Substitutions in a minibinder against a LytTR family regulator

Target, a LytTR family transcriptional regulator from Lacihabitans (possibly one domain of it): MNLKYIFVGCQKNVRSTDVVYVQAKANYSIVKMKDGREFLVATTLKRMEEKLEGCGFIRPHKSFLINTEYILKYESGVLSLTNGLSCGCSRRKRQEIDLMFGSSKRLYIKKTLV

Starting binder, 72 residues: DEALLAELAGLADTAEVSRDPRTGKLRRRYRVPRRNAARARGILEELVRRGRYNALIEREDEQAAPLIVQEP

Folding the sequences together gives this model.
């Protein structure tokens, strides 16, 4: 898992480790920071996913790119984040995410795994 | 865009315009009361959707949200 600095507009580069999630809107993305700031960036979630490759992000849903460092638990196909967001997995991603985190009944806290 | 920026300024208690000395890009900072926050966010999202701006929404306080709009 690598630390990257990504440009989010408004004269800011942010550390990938401070990003909780990125949410897709039509043709732009919302970058949610751990400190509560939101950057509305005129780029796609696909482009953001490319920028954050290798930084510990997963895409459980077409509309969300999630930093695994902020996952509090995974249960019944729902990821719960430390900031209070709940994000379901799409049908296509459910099996992949289940394999990544094991049983859907287990409480997960961030692990140092590769 | 000028019409949306004018409406946004009308929703705000304060509006500041500055220019980044390094890049020359215009930066607009608004402080928007809570009663206008939903409309102001809608305007910000439309400006960003059009591809001409990026925006930053700082953490809201009880009364207002500071918003920044800047050329990409």
């Amino acid at each position: 898992m690598n630390l990257k600095y990504i440009f989010v507009g408004c004269q800011k580069n942010v550390r990938s480790t401070d990003v909780v999630y990125v949410q897709a809107k039509a043709n732009y993305s919302i970058v949610k920071m751990k400190d509560g700031r939101e950057f509305l960036v005129a780029t796609t979630l696909k482009r953001m996913e490319e920028k954050l490759e290798g930084c510990g992000f997963i895409r459980p849903h077409k509309s969300f790119l999630i930093n695994t460092e902020y996952i509090l638990k995974y249960e019944s196909g729902v990821l719960s984040l430390t900031n209070g967001l709940s994000c379901g997995c799409s049908r296509r991603k459910r099996q992949e995410i289940d394999l990544m985190f094991g049983s859907s009944k287990r409480l997960y806290i961030k692990k140092t795994l590769v | 865009d000028e019409a949306l920026l004018a409406e946004l300024a009308g929703l705000a208690d304060t509006a500041e315009v500055s220019r980044d000395p390094r890049t020359g890009k215009l930066r607009r900072r608004y402080r928007v009361p809570r009663r206008n926050a939903a409309r102001a966010r809608g305007i910000l999202e439309e400006l960003v959707r059009r591809g001409r701006y990026n925006a930053l929404i700082e953490r809201e306080d009880e009364q207002a949200a500071p918003l920044i709009v800047q050329e990409p």

The site centers on the target strand containing Glu38 to Val41, together with Tyr28 and the Cys10/Gln11 loop. The binder's third strand pairs with that strand through backbone hydrogen bonds, its second helix lies over Tyr28 and Leu40, and its first and fourth strands meet the loop. All structures here are computed, and every effect on binding comes from calculation rather than experiment.

The first design carries p.Pro66Glu, and the predicted effect on binding is favorable. Neither side chain at this fourth-strand position holds a target contact, while binder Ile57 shifts its packing from target Leu40 to Glu38. Removing proline may suit the strand, though the contacts don't establish a cause. This becomes the current lead.

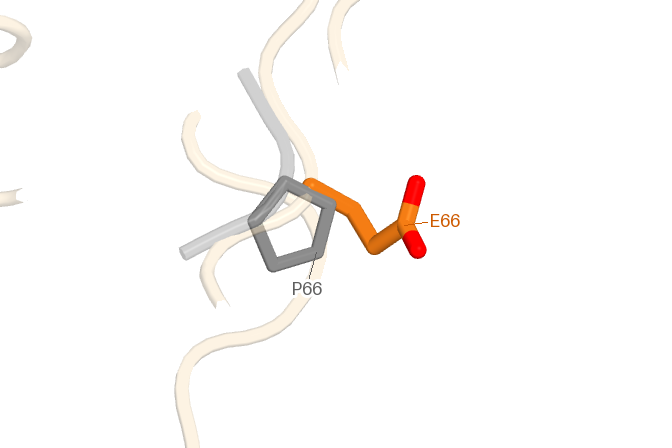
Close-up of p.Pro66Glu, with no target residue near enough to draw; in these views old side chains are gray, new ones orange and target residues blue. In every panel, a dashed line is a polar contact in that particular model; the discussion ignores those that don't recur across predictions.

Next is p.Arg27Val, with a predicted loss of affinity. In the binder's second strand, arginine grazes target Cys10 and Gln11, which the shorter valine does not steadily reach. Binder Gln70 gains hydrogen bonds to the backbone of both, apparently without making up the difference. Arg27 stays.

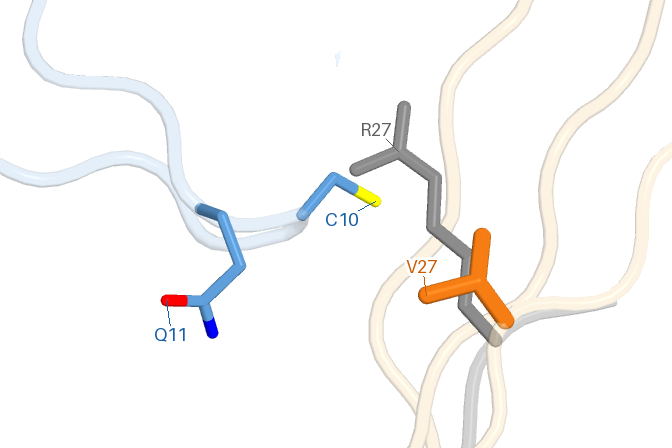
p.Arg27Val with target Cys10 and Gln11.

The model says p.Asn54Gln greatly weakens the interface. The third-strand asparagine packs against target Gly9 and Val41 and hydrogen-bonds to the backbone of Ala42; with glutamine, no reliable binding arrangement emerges. The amide is the same, so the extra methylene probably puts it out of position.

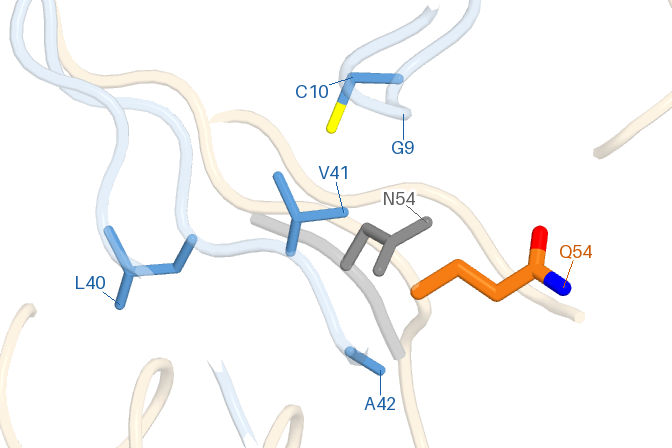
p.Asn54Gln with target Gly9, Val41 and Ala42.

Within the binder's second helix, p.Arg49Lys leaves predicted affinity about the same. Both residues pack on target Tyr28 and keep a backbone hydrogen bond with Asn27, which suggests the guanidinium group is dispensable. The current lead keeps arginine.

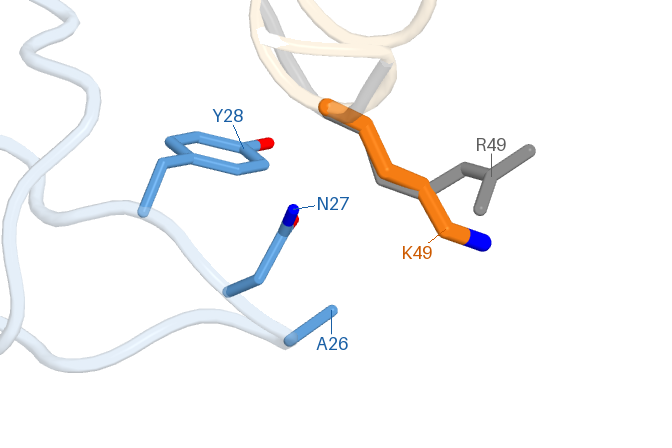
p.Arg49Lys with target Asn27 and Tyr28.

Against the current lead, p.Val48Phe loses heavily on predicted affinity. Valine, in the same helix, packs on target Tyr28 and Leu40, and phenylalanine adds Val41 and Ala42. Some neighbors gain contacts too, but binder Arg49 and Asn54 lose their hydrogen bonds to target Asn27 and Ala42, and binder Ile68 leaves Cys10. The ring seems to make room by displacing well-placed residues.

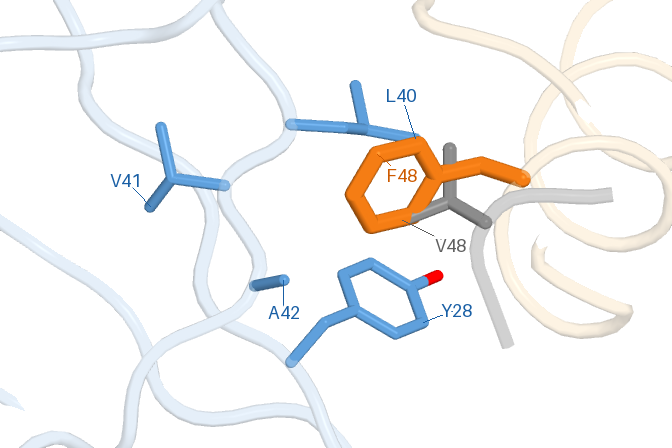
p.Val48Phe with target Tyr28, Leu40, Val41 and Ala42.

With p.Val48Ile/p.Gln70Arg, the complex is predicted to be far looser. Val48 normally rests on target Tyr28 and Leu40, and the fourth-strand Gln70 on Cys10 and Gln11, but this design cannot be placed with confidence. Both side chains grow and one gains a charge; either could be responsible.

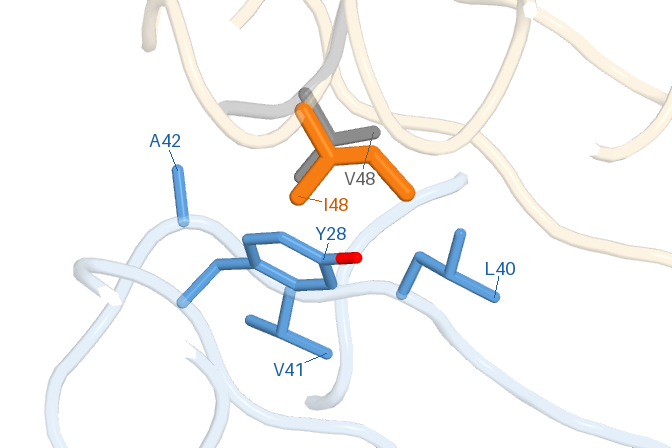
p.Val48Ile with target Tyr28, Leu40, Val41 and Ala42.

The computed effect of p.Arg28His is favorable. Neither arginine nor histidine at this second-strand position makes a lasting contact with the target, so the contacts leave the gain unexplained. The current lead now carries both Glu66 and His28.

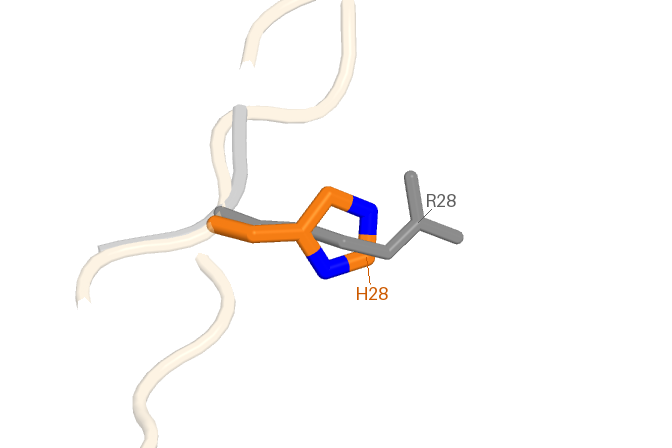
p.Arg28His, with no target residue near enough to draw.

For p.Arg41Tyr/p.Glu45Leu, the prediction is a large loss of affinity. In the binder's second helix, Arg41 forms a salt bridge with target Glu38, while Glu45 packs on Tyr28 and Leu40. The design has no dependable docked structure. Tyrosine cannot supply the positive charge, but the two substitutions' effects can't be separated here.

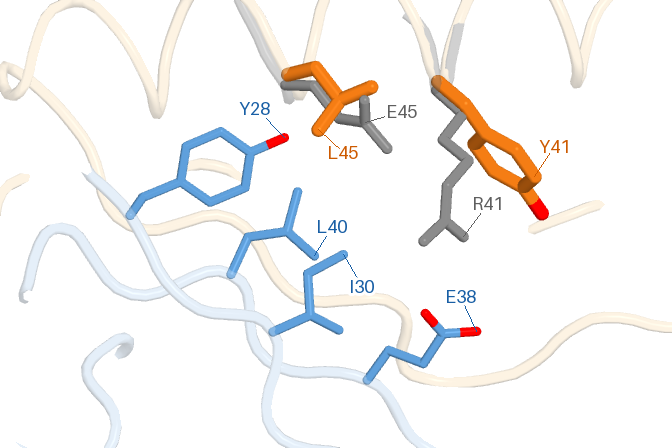
p.Arg41Tyr/p.Glu45Leu with target Tyr28, Glu38 and Leu40.

According to the model, p.Ile57Glu severely weakens the interface. Binder Ile57 pairs backbone to backbone with target Glu38 and packs against it, whereas the glutamate version finds no convincing fit. It plausibly suffers from putting one carboxylate beside another and from losing a branched, strand-favoring residue.

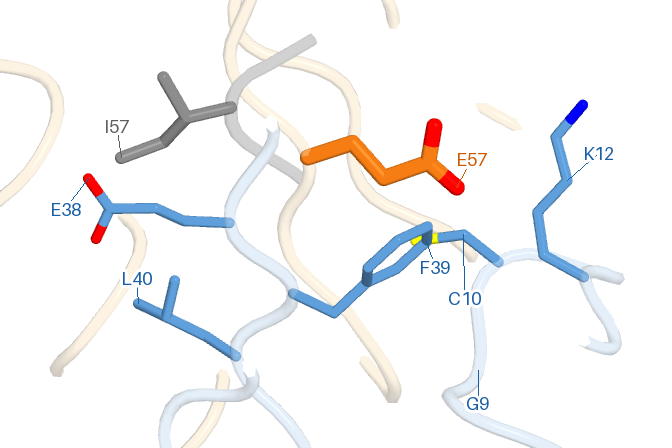
p.Ile57Glu with target Glu38, Phe39 and Leu40.

The p.Glu45Asp/p.Ala55Ser change sharply decreases expected affinity and leaves the binder's placement uncertain. Binder Glu45 covers target Tyr28 and Leu40, and the third-strand Ala55 pairs with the backbone of Leu40. Aspartate may be too short, or serine's hydroxyl unwelcome beside a hydrophobic residue, but neither is tested alone.

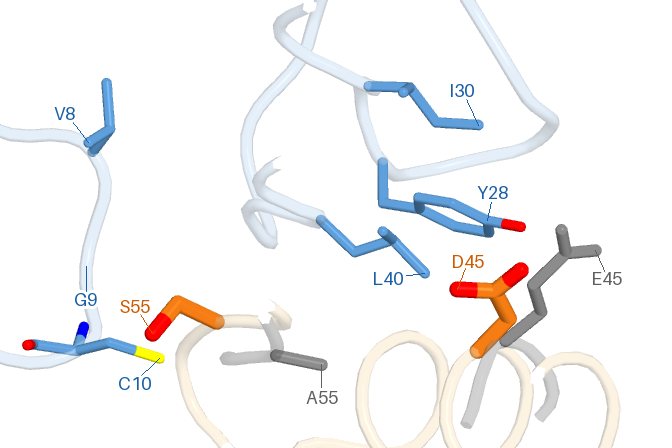
p.Glu45Asp/p.Ala55Ser with target Gly9, Tyr28 and Leu40.

Compared with the current lead, p.Ala55Trp loses by a wide margin on modelled affinity, and no trustworthy complex results. Alanine's link to target Leu40 runs through the backbone, which tryptophan could in principle provide too. The likely trouble is fitting an indole where the two strands must lie close.

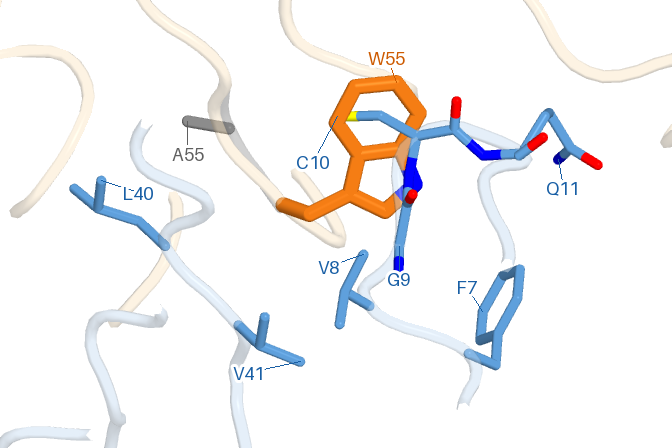
p.Ala55Trp with target Gly9, Cys10 and Leu40.

The complex bearing p.Leu44Gly is expected to be much looser, with no well-defined binding mode. Binder Leu44 only brushes target Leu40, so direct contact explains little. Glycine probably destabilizes the second helix, which presents Arg41, Glu45 and Val48 to the target.

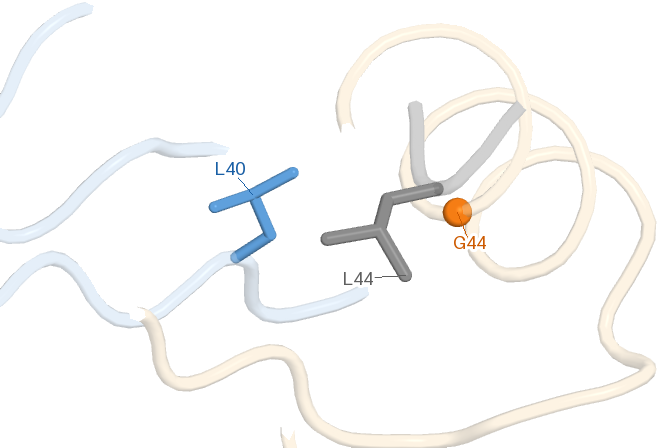
p.Leu44Gly with target Leu40.

The predicted effect of p.Gln70Ile is strongly detrimental. Glutamine packs on target Cys10 and Gln11, while isoleucine keeps only Cys10. Binder Asn54 also loses target Gly9, binder Leu56 loses Cys10, and binder Glu60 comes near the like charge of target Glu38. A longer, polar side chain seems to seat the binder better against this loop.

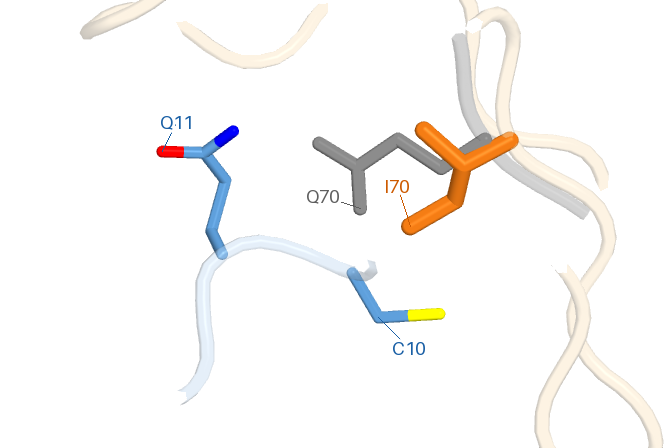
p.Gln70Ile with target Cys10 and Gln11.

For p.Glu58Tyr, the forecast is a steep drop in affinity. The third-strand glutamate makes only glancing contact with target Arg37, yet tyrosine leaves the docking unresolved. Lost charge attraction or added bulk might matter, though so faint a contact doesn't settle it.

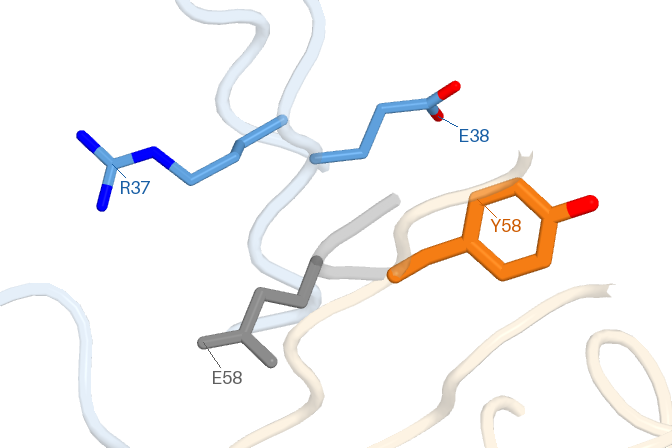
p.Glu58Tyr with target Arg37 and Glu38.

The model has p.Arg41Met weakening the interface greatly, with no credible bound arrangement. Methionine is long and flexible like arginine but cannot form the salt bridge with target Glu38. This substitution isolates binder position 41 and, in keeping with the tyrosine design, points to the charge as important.

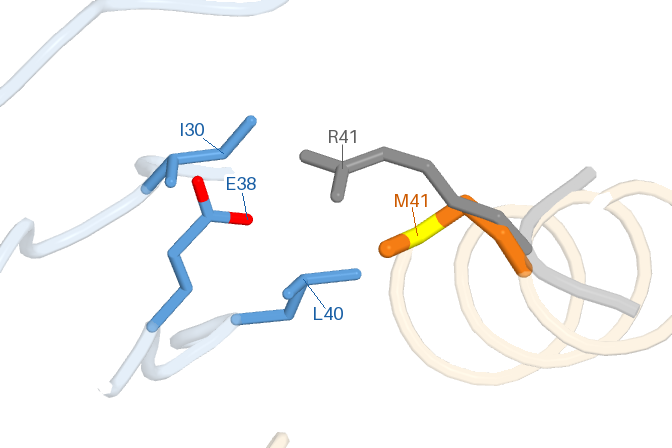
p.Arg41Met with target Ile30, Glu38 and Leu40.

The p.Lys25Met/p.Pro72Asn change increases the binder's predicted affinity. Position 25, in the second strand, has no stable target contact before or after. At the C terminus, asparagine just reaches target Ala42, where proline made no regular contact. That is too little to explain the gain or credit either substitution. Both join the current lead.

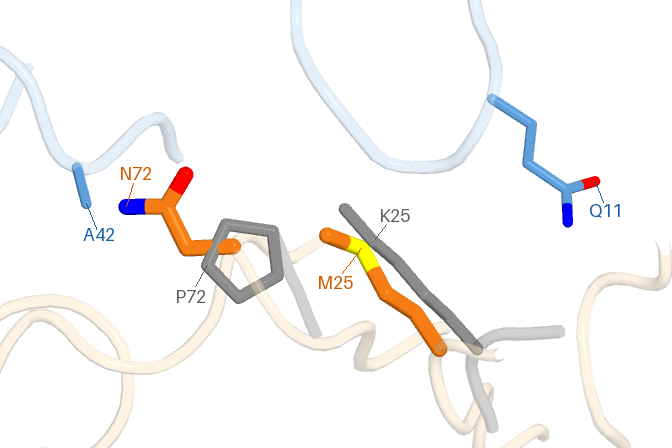
p.Lys25Met/p.Pro72Asn with target Gln11 and Ala42.

Against that lead, p.Glu45Trp/p.Ala55Arg loses badly on computed affinity and cannot be docked reliably. Binder Glu45 hydrogen-bonds to target Tyr28 and packs on it and Leu40, while binder Ala55 pairs with Leu40's backbone. Both replacements are much larger, so crowding is plausible, though the blame can't be divided.

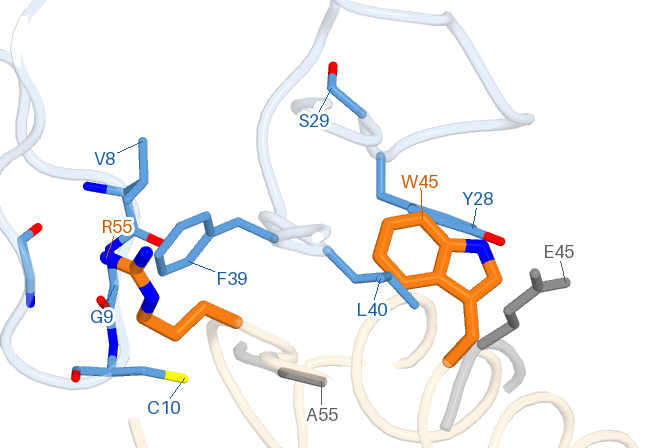
p.Glu45Trp/p.Ala55Arg with target Gly9, Tyr28 and Leu40.

The best design overall is p.Lys25Met/p.Arg28His/p.Pro66Glu/p.Pro72Asn, predicted to bind far better than the start, with a confidently modelled interface: DEALLAELAGLADTAEVSRDPRTGMLRHRYRVPRRNAARARGILEELVRRGRYNALIEREDEQAAELIVQEN

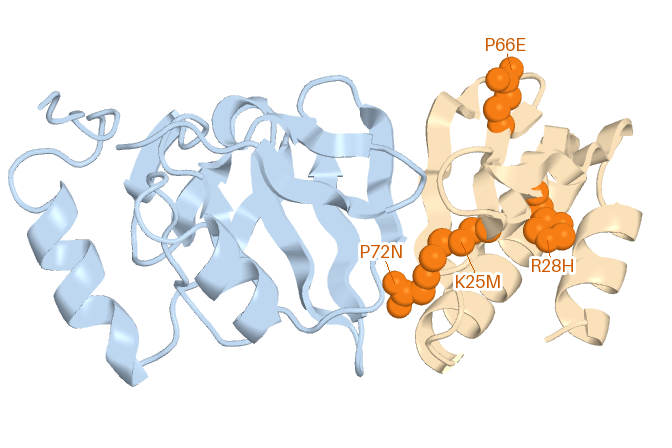
The final complex, with the target pale blue, the binder pale orange and the side chains that differ from the start as orange spheres.

The predictions favor keeping the strand pairing of binder Ala55 and Ile57 with target Leu40 and Glu38, using a small side chain at 55 and a branched, nonpolar one at 57. Alongside them, binder Asn54 offers a short amide to the backbone of target Ala42, and binder Leu56 packs on target Cys10, Arg37 and Phe39.

On the binder's helix, they favor a positive charge at 41 for target Glu38, leucine over glycine at 44, a compact hydrophobic residue at 48, and arginine or lysine at 49 against target Tyr28. Binder Glu45 also engages Tyr28, though it is never changed alone. At the target's Cys10/Gln11 loop, the favored design keeps polar Asp20, Arg27 and Gln70, plus Ile68 for packing.

The things to avoid appear to be extra bulk at binder positions 48, 54 and 55, an acid facing target Glu38, and the assumption that light contacts such as Leu44 and Glu58 are expendable. The predicted gains all come from positions with little or no target contact, with the central side chains left in place.